A nanobody against an alphaproteobacterial phenazine biosynthesis-like protein

A loop arginine of the target, a phenazine biosynthesis-like protein from Alphaproteobacteria, met several residues of the starting nanobody's CDR3, offering both hydrogen bonds and a long side chain to pack against.

Target: MRRDGDRLALRLPRLDPAPVDPPEGLGRALGAAPTKVLRAHYAPDEWDDVAVFATEDEVAALAPDFAALVRVGGGAGRSRGVICTAPAAKGGDFVSRYFAPAAGIDEDPFTGSAHGVLVPFWAARLGRDTLSARQISARGGAADCLLGDTVVTLTGRAVTYLRGEIEI

Starting nanobody: QVQLVESGGGLVQPGGSLRLSCAASGFYFEYFTMYWVRQAPGKGPEWLSHMDPVDGYTKYTDSVKGRFTISRDNAKNTLYLQMNSLKPDDTAVYYCVAILFGSIGFAYWGQGTQVTVSS

Predicted starting complex, target first:
Amino acid sequence: MRRDGDRLALRLPRLDPAPVDPPEGLGRALGAAPTKVLRAHYAPDEWDDVAVFATEDEVAALAPDFAALVRVGGGAGRSRGVICTAPAAKGGDFVSRYFAPAAGIDEDPFTGSAHGVLVPFWAARLGRDTLSARQISARGGAADCLLGDTVVTLTGRAVTYLRGEIEI
Amino acid sequence: QVQLVESGGGLVQPGGSLRLSCAASGFYFEYFTMYWVRQAPGKGPEWLSHMDPVDGYTKYTDSVKGRFTISRDNAKNTLYLQMNSLKPDDTAVYYCVAILFGSIGFAYWGQGTQVTVSS
Repeated sequence: MRRDGDRLALRLPRLDPAPVDPPEGLGRALGAAPTKVLRAHYAPDEWDDVAVFATEDEVAALAPDFAALVRVGGGAGRSRGVICTAPAAKGGDFVSRYFAPAAGIDEDPFTGSAHGVLVPFWAARLGRDTLSARQISARGGAADCLLGDTVVTLTGRAVTYLRGEIEI
Repeated sequence: QVQLVESGGGLVQPGGSLRLSCAASGFYFEYFTMYWVRQAPGKGPEWLSHMDPVDGYTKYTDSVKGRFTISRDNAKNTLYLQMNSLKPDDTAVYYCVAILFGSIGFAYWGQGTQVTVSS
């Protein structure tokens, strides 16, 4: 049971992504080539890819070919989605967008699980354990992030995430 | 390969109790929200309860609140449902479901275990 004051705090399992060679076709499907790709596994054969871009404007301008994106890196459904991220230029430390057409949503407005992956990555790159994040989809959201040993804590005013609903 | 295997179902009298177990394999259990879902004959699925992986946050649908208790043991990759004060309306196939915490997308489903509450 979450306390009344805890509705603004979300504790996610920490998941450090590891570098991979960019999957063939990923940049083409996204409409821009990332400078680096990492992978976060939730099972031995299921993951999100992390596509790193140099600038916030590059992430903001992405207009993926979602049909092509379904075919990248996820043949029989192995890739769940792609987290696109860059350093923030307009406030905060980093920005993100999340695309998961194979999971039935072209773009997720605010993705809690992606921050369990992004915060370890950006904390290491920026040399800090406290970070400010913005997910810059049309609806979007922002969170203050705290990196722990096994947990990432998000606080702030985020779009309400509907727990207990399953989308097919 | 992912597997979710439910057990502990059976026939029980009204007012009785059962404890369901769900053994999970093939994914990193500690990253997933675990759910119990039931489907009674001729009805759609009913999402009963879930338990988050880190802080143990739980939620229950009104029809089972106070009677059912969800729990998990991450060291054993096992989810549990303690069902007390069972009623005939609780008769259903009970499924274990796993979804990555804080996320949308693919759900892993077990094959289900039958619970029958009858005098």

Numbering ran sequentially along each chain, without an antibody scheme. The arginine was Arg80; elsewhere, CDR1 lay along target residues His41 to Pro44, and CDR2 reached target Arg11 to Pro13 and Arg163. Nothing was measured in a laboratory, so every structure and effect described here was a computational prediction. Each variant was made from, and compared with, the best design so far, called the incumbent.

(1) S103N lengthened a CDR3 serine that hydrogen-bonded to target Arg80. The edit was expected to reduce affinity. Asparagine only grazed target Arg80, Tyr98, Thr111 and Ser113, suggesting that this version of the loop could not position the amide to keep the bond.

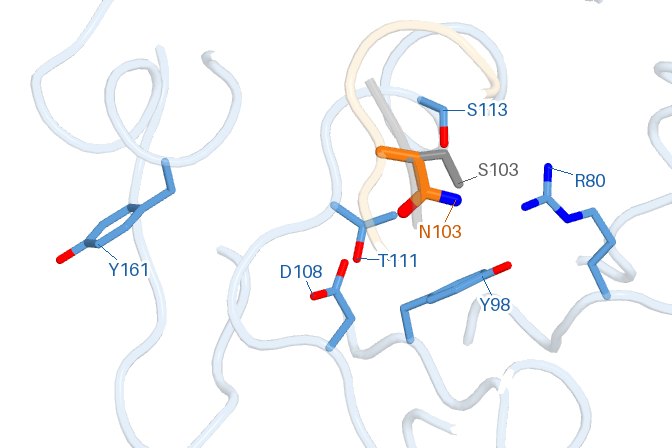
S103N near target Arg80, Tyr98, Thr111 and Ser113, with the old side chain gray, the new one orange and target residues blue. Each close-up shows one of several predicted models, with close polar atoms joined by dashes; some don't hold up in repeat predictions, and the text doesn't count them.

(2) F106L replaced a CDR3 ring that packed against target Arg80, Ala102 and Ala103. Affinity was expected to fall. Leucine scarcely reached target Ala103, and binder Leu100 and Ile104 lost their Arg80 contacts. The broad ring probably helped seat the surrounding loop.

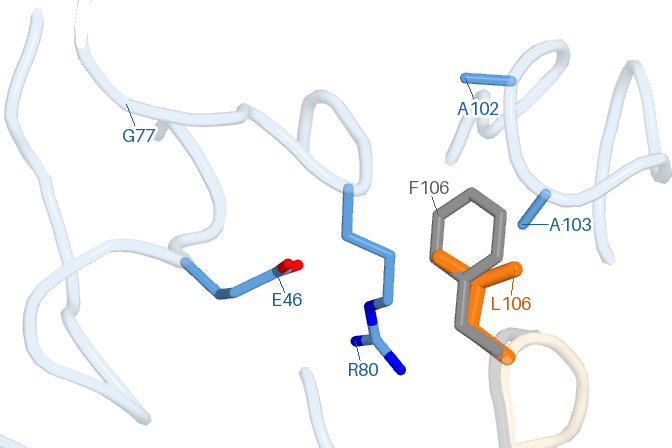
F106L near target Arg80, Ala102 and Ala103.

(3) D52E extended a CDR2 aspartate salt-bridged to target Arg163, while F101V shrank a CDR3 residue touching target Leu10, Leu12, Pro13 and Arg163. The pair was expected to enhance affinity and became the incumbent. Glutamate lost the bridge and valine kept only Leu12 and Pro13, but binder Pro45 gained packing on target Ile168, and binder Lys59 paired with target Glu165. The gain may have come from these distant contacts; neither edit could be credited alone.

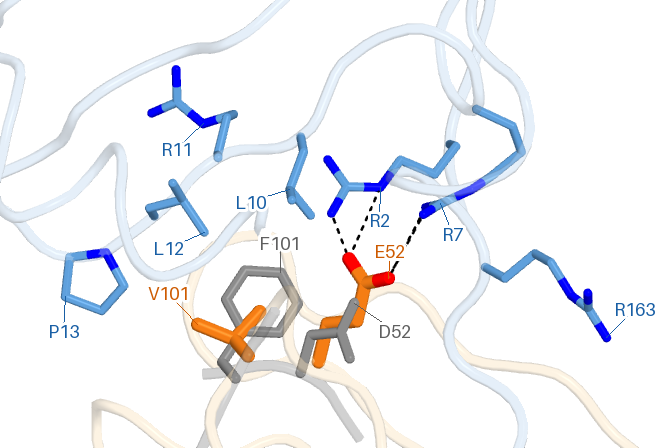
D52E and F101V near target Leu10, Leu12, Pro13 and Arg163.

(4) F27Y added a hydroxyl to a CDR1 ring resting on target Ala43. This was expected to reduce affinity. Tyrosine barely met target Tyr42 and Ala43, and binder Lys59 lost its salt bridge. The polar group may have displaced the ring from a small nonpolar contact.

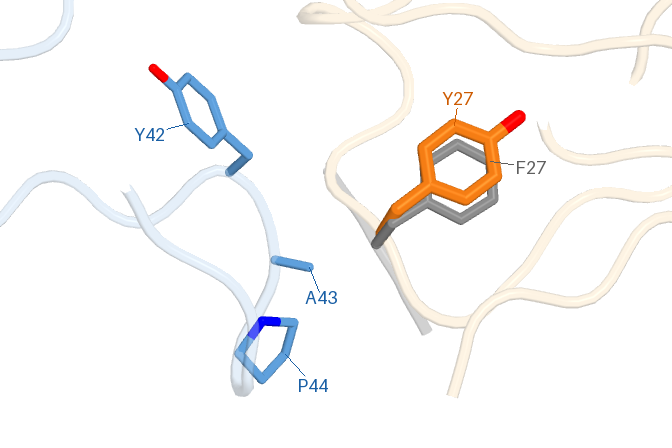
F27Y near target Tyr42, Ala43 and Pro44.

(5) G102F gave a side chain to a CDR3 glycine whose backbone hydrogen-bonded to that of target Gly112 and Ser113. Enhanced affinity was expected, and the edit was carried forward. Phenylalanine preserved those bonds and packed against target Leu10, Leu12, Gly112 and Leu162, while binder Ile104 regained its backbone bond to target Arg80. The ring likely filled a hydrophobic space that glycine had left empty.

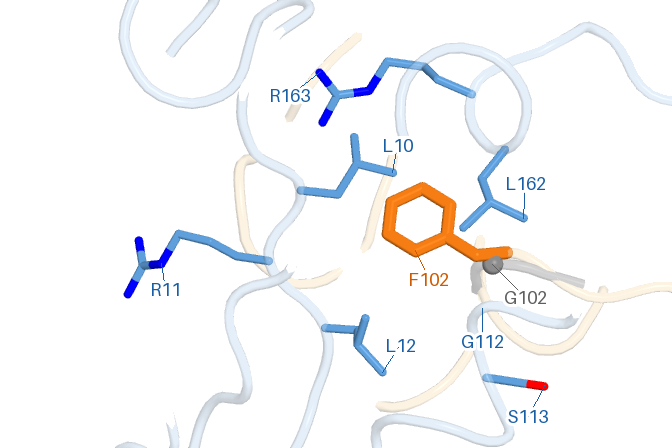
G102F near target Leu10, Leu12, Gly112, Ser113 and Leu162.

(6) S103F replaced the CDR3 serine, now hydrogen-bonded to both Arg80 and Ser113 of the target. The variant was expected to have reduced affinity. The ring packed on target Arg80, Tyr98, Ala103 and Ile105, but the serine's bonds disappeared, as did backbone bonds from binder Phe102 to Ser113 and binder Ile104 to Arg80. Added packing apparently could not repay the disrupted polar network.

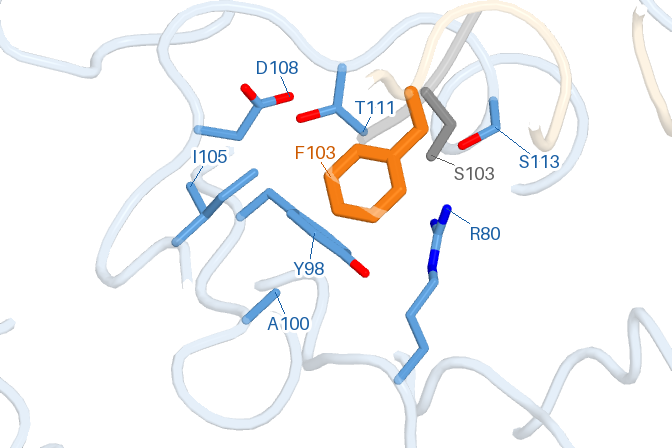
S103F near target Arg80, Tyr98, Ile105 and Ser113.

(7) V54I and D55H altered CDR2, where the valine packed on target Arg11, Leu12, Pro13 and Val151 and the aspartate formed a salt bridge with Arg11. Together they were expected to reduce affinity sharply. No reliable binding arrangement emerged. Crowding by isoleucine and loss of the negative charge were both plausible causes.

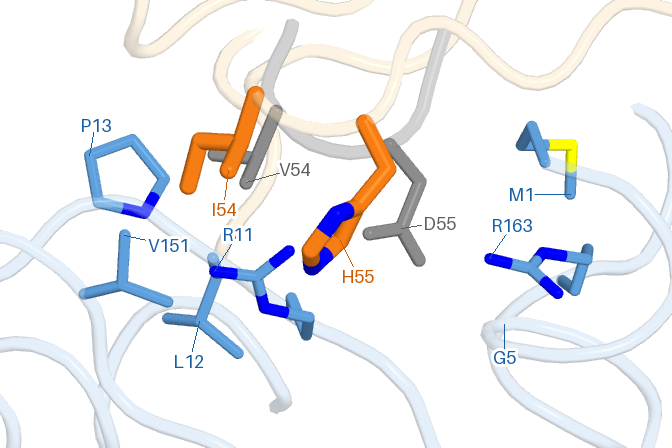
V54I and D55H, superposed on the incumbent's pose, near target Arg11, Leu12, Pro13 and Val151.

(8) Y28G removed a CDR1 side chain spanning target His41 to Pro44, at a position also backbone-bonded to Tyr42; S103N replaced the serine bonded to target Arg80 and Ser113. A large reduction in affinity was expected. The complex could not be modelled with confidence. Glycine would forfeit extensive packing and loosen CDR1, although its effect was not isolated.

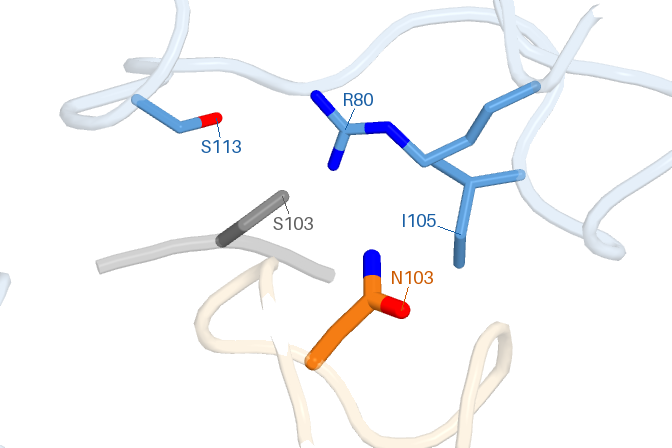
S103N, superposed on the incumbent's pose, near target Arg80, Ile105 and Ser113.

(9) F27R put a charge in place of the CDR1 ring on target Ala43, and Y108A removed a CDR3 hydrogen bond to target Glu46. Affinity was expected to drop steeply, and the nanobody's placement became uncertain. Losing two aromatic residues may have unsettled this edge of the interface, with either edit potentially responsible.

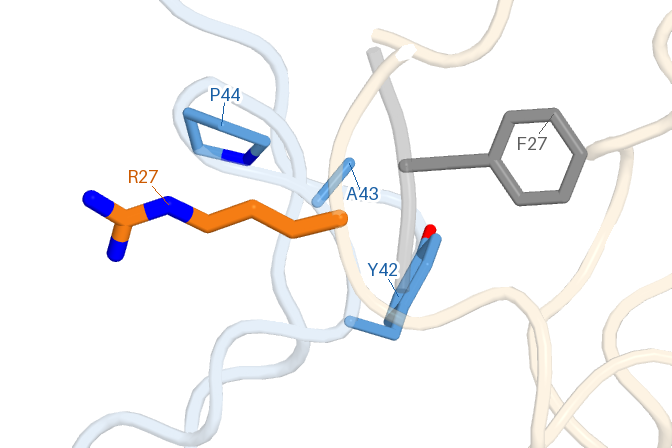
F27R, superposed on the incumbent's pose, near target Tyr42, Ala43 and Pro44.

(10) F102H and S103W changed adjacent CDR3 residues: the ring against target Leu10, Leu12, Gly112 and Leu162, and the serine bonded to target Arg80 and Ser113. The combination was expected to reduce affinity greatly. Histidine retained only Leu10 and lost the backbone bonds to Gly112 and Ser113; tryptophan packed on target Arg80, Tyr98 and Thr111 without hydrogen bonding. The pair seemed to invert the site's needs, placing polarity among leucines and bulk in the polar network.

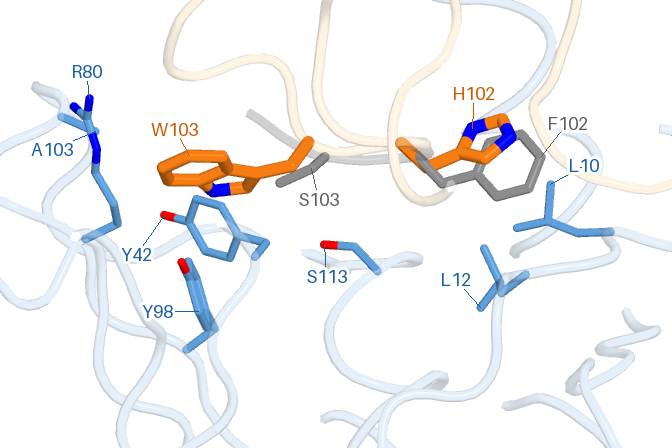
F102H and S103W near target Leu10, Leu12, Arg80, Tyr98 and Ser113.

(11) F32Y added a hydroxyl to a CDR1 ring packed on target Tyr42, and A107R lengthened a CDR3 residue with no stable target contact. These edits were expected to enhance affinity, and both entered the incumbent. Tyrosine kept Tyr42 and hydrogen-bonded to target Glu46. Arginine packed on target Ile166 and bonded to the backbone of target Glu167, while binder Trp47 gained contact with target Glu165. Both new side chains plausibly helped by reaching additional polar partners, but their shares were unresolved.

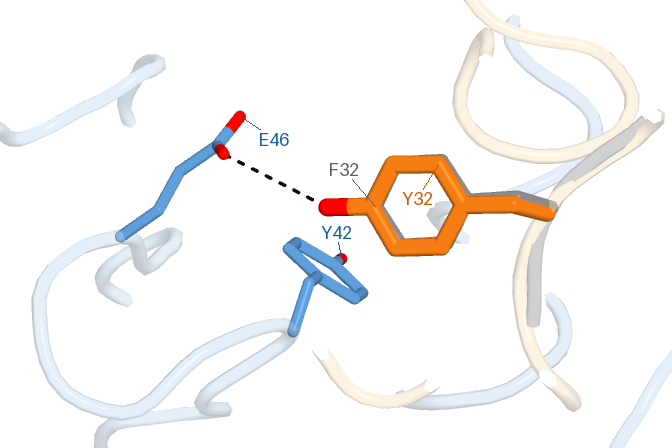
F32Y near target Tyr42 and Glu46.

(12) S103N was applied to the new incumbent, whose serine still bonded to target Arg80 and Ser113. Affinity was expected to remain about the same, and serine was retained. Asparagine made both bonds, although binder Ile104 lost its backbone bond to Arg80. The contrast with variant 1 suggested that the intervening edits had let the loop accommodate an amide.

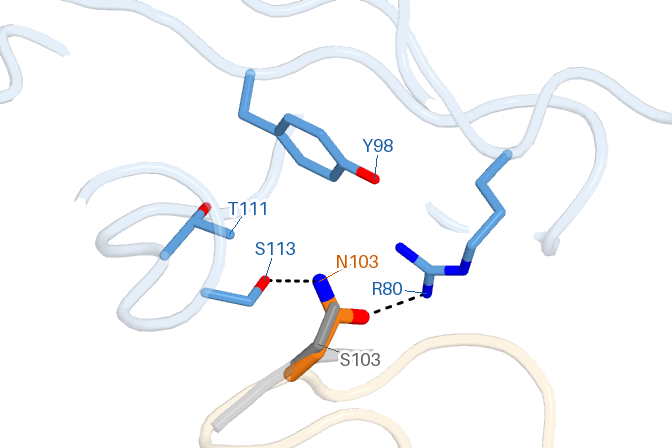
S103N near target Arg80, Tyr98, Thr111 and Ser113.

(13) S103N, at the same serine, was combined with I104A, which shortened a CDR3 residue packed on target Tyr98, Ile105 and Asp108 and backbone-bonded to target Arg80. Little change in affinity was expected, so the incumbent stood. Asparagine again bonded to Arg80 and Ser113, whereas alanine merely brushed Ile105 and Asp108. The isoleucine's packing appeared to contribute little.

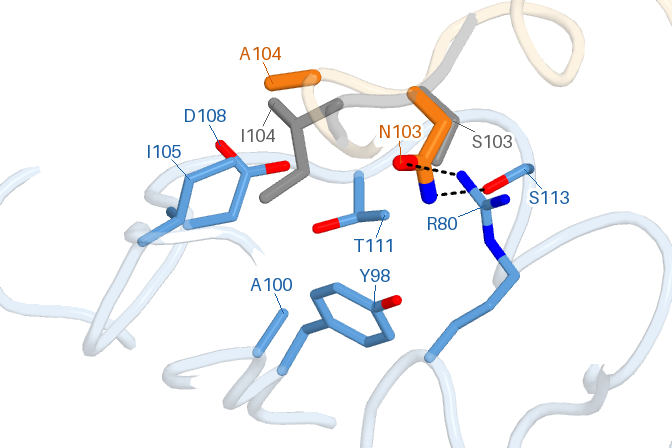
S103N and I104A near target Arg80, Tyr98, Ile105, Asp108 and Ser113.

(14) I104A alone trimmed the isoleucine lying against target Tyr98, Ile105 and Asp108. It was expected to leave affinity essentially unchanged and was not adopted. Alanine kept the backbone bond to target Arg80 and some packing on Ile105, again implying that bulk was dispensable here.

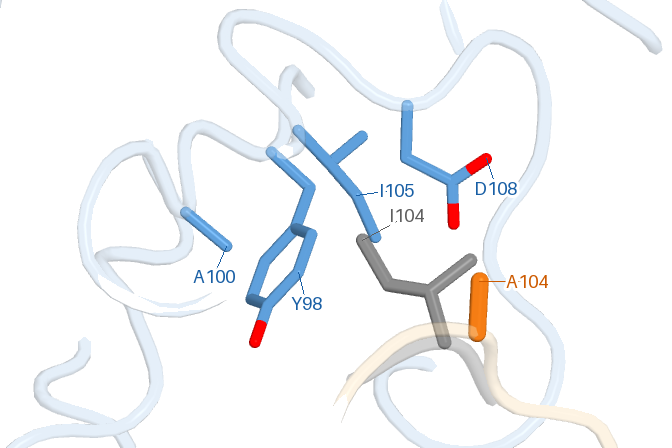
I104A near target Tyr98, Ile105 and Asp108.

(15) Y28V replaced the CDR1 tyrosine covering target His41 to Pro44, and F106K the CDR3 ring then touching target Glu46, Arg78, Arg80 and Ala103. The pair was expected to reduce affinity. Valine kept only the backbone bond to target Tyr42. Lysine formed a salt bridge with target Asp45 and hydrogen bonds with target Glu46 and Gly77, but no longer packed on Arg80. These polar gains probably failed to offset the lost aromatic packing.

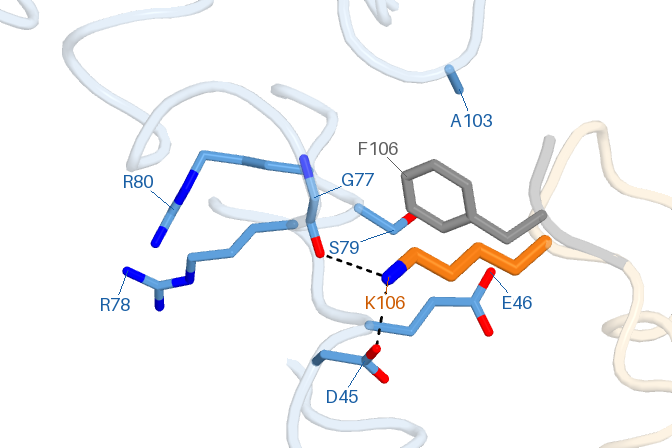
F106K near target Asp45, Glu46, Gly77 and Arg80.

The best design was variant 11, carrying F32Y, D52E, F101V, G102F and A107R. Its interface was modelled confidently, with binder Glu52 now salt-bridged to target Arg163, and its expected affinity was far above that of the starting nanobody.

Final nanobody: QVQLVESGGGLVQPGGSLRLSCAASGFYFEYYTMYWVRQAPGKGPEWLSHMEPVDGYTKYTDSVKGRFTISRDNAKNTLYLQMNSLKPDDTAVYYCVAILVFSIGFRYWGQGTQVTVSS

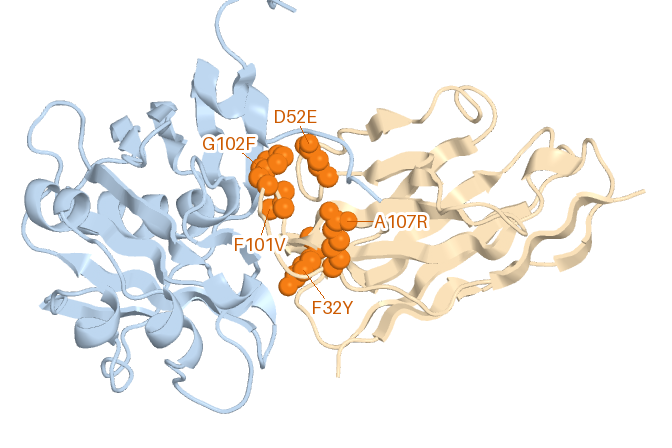
The final complex, with the target pale blue, the binder pale orange and side chains differing from the start as orange spheres.

For this target, the predictions favored a hydrophobic ring at binder position 102, set against target Leu10, Leu12 and Leu162 with the backbone bonds to Gly112 and Ser113 intact. Position 103 needed a small polar residue for target Arg80 and Ser113, with serine more dependable than asparagine, whereas 104 tolerated alanine. Phenylalanine was preferred at 106, against target Arg80, and at 27, against target Ala43.

Evidence from paired edits, less certain for any one position, favored binder Tyr28 along target His41 to Pro44, binder Tyr32 and Tyr108 at target Glu46, binder Val54 and Asp55 around target Arg11, and binder Arg107 at the target's C-terminal tail. The predictions argued against large rings at 103, a polar ring at 102, and giving up aromatic packing at 27, 28 or 106.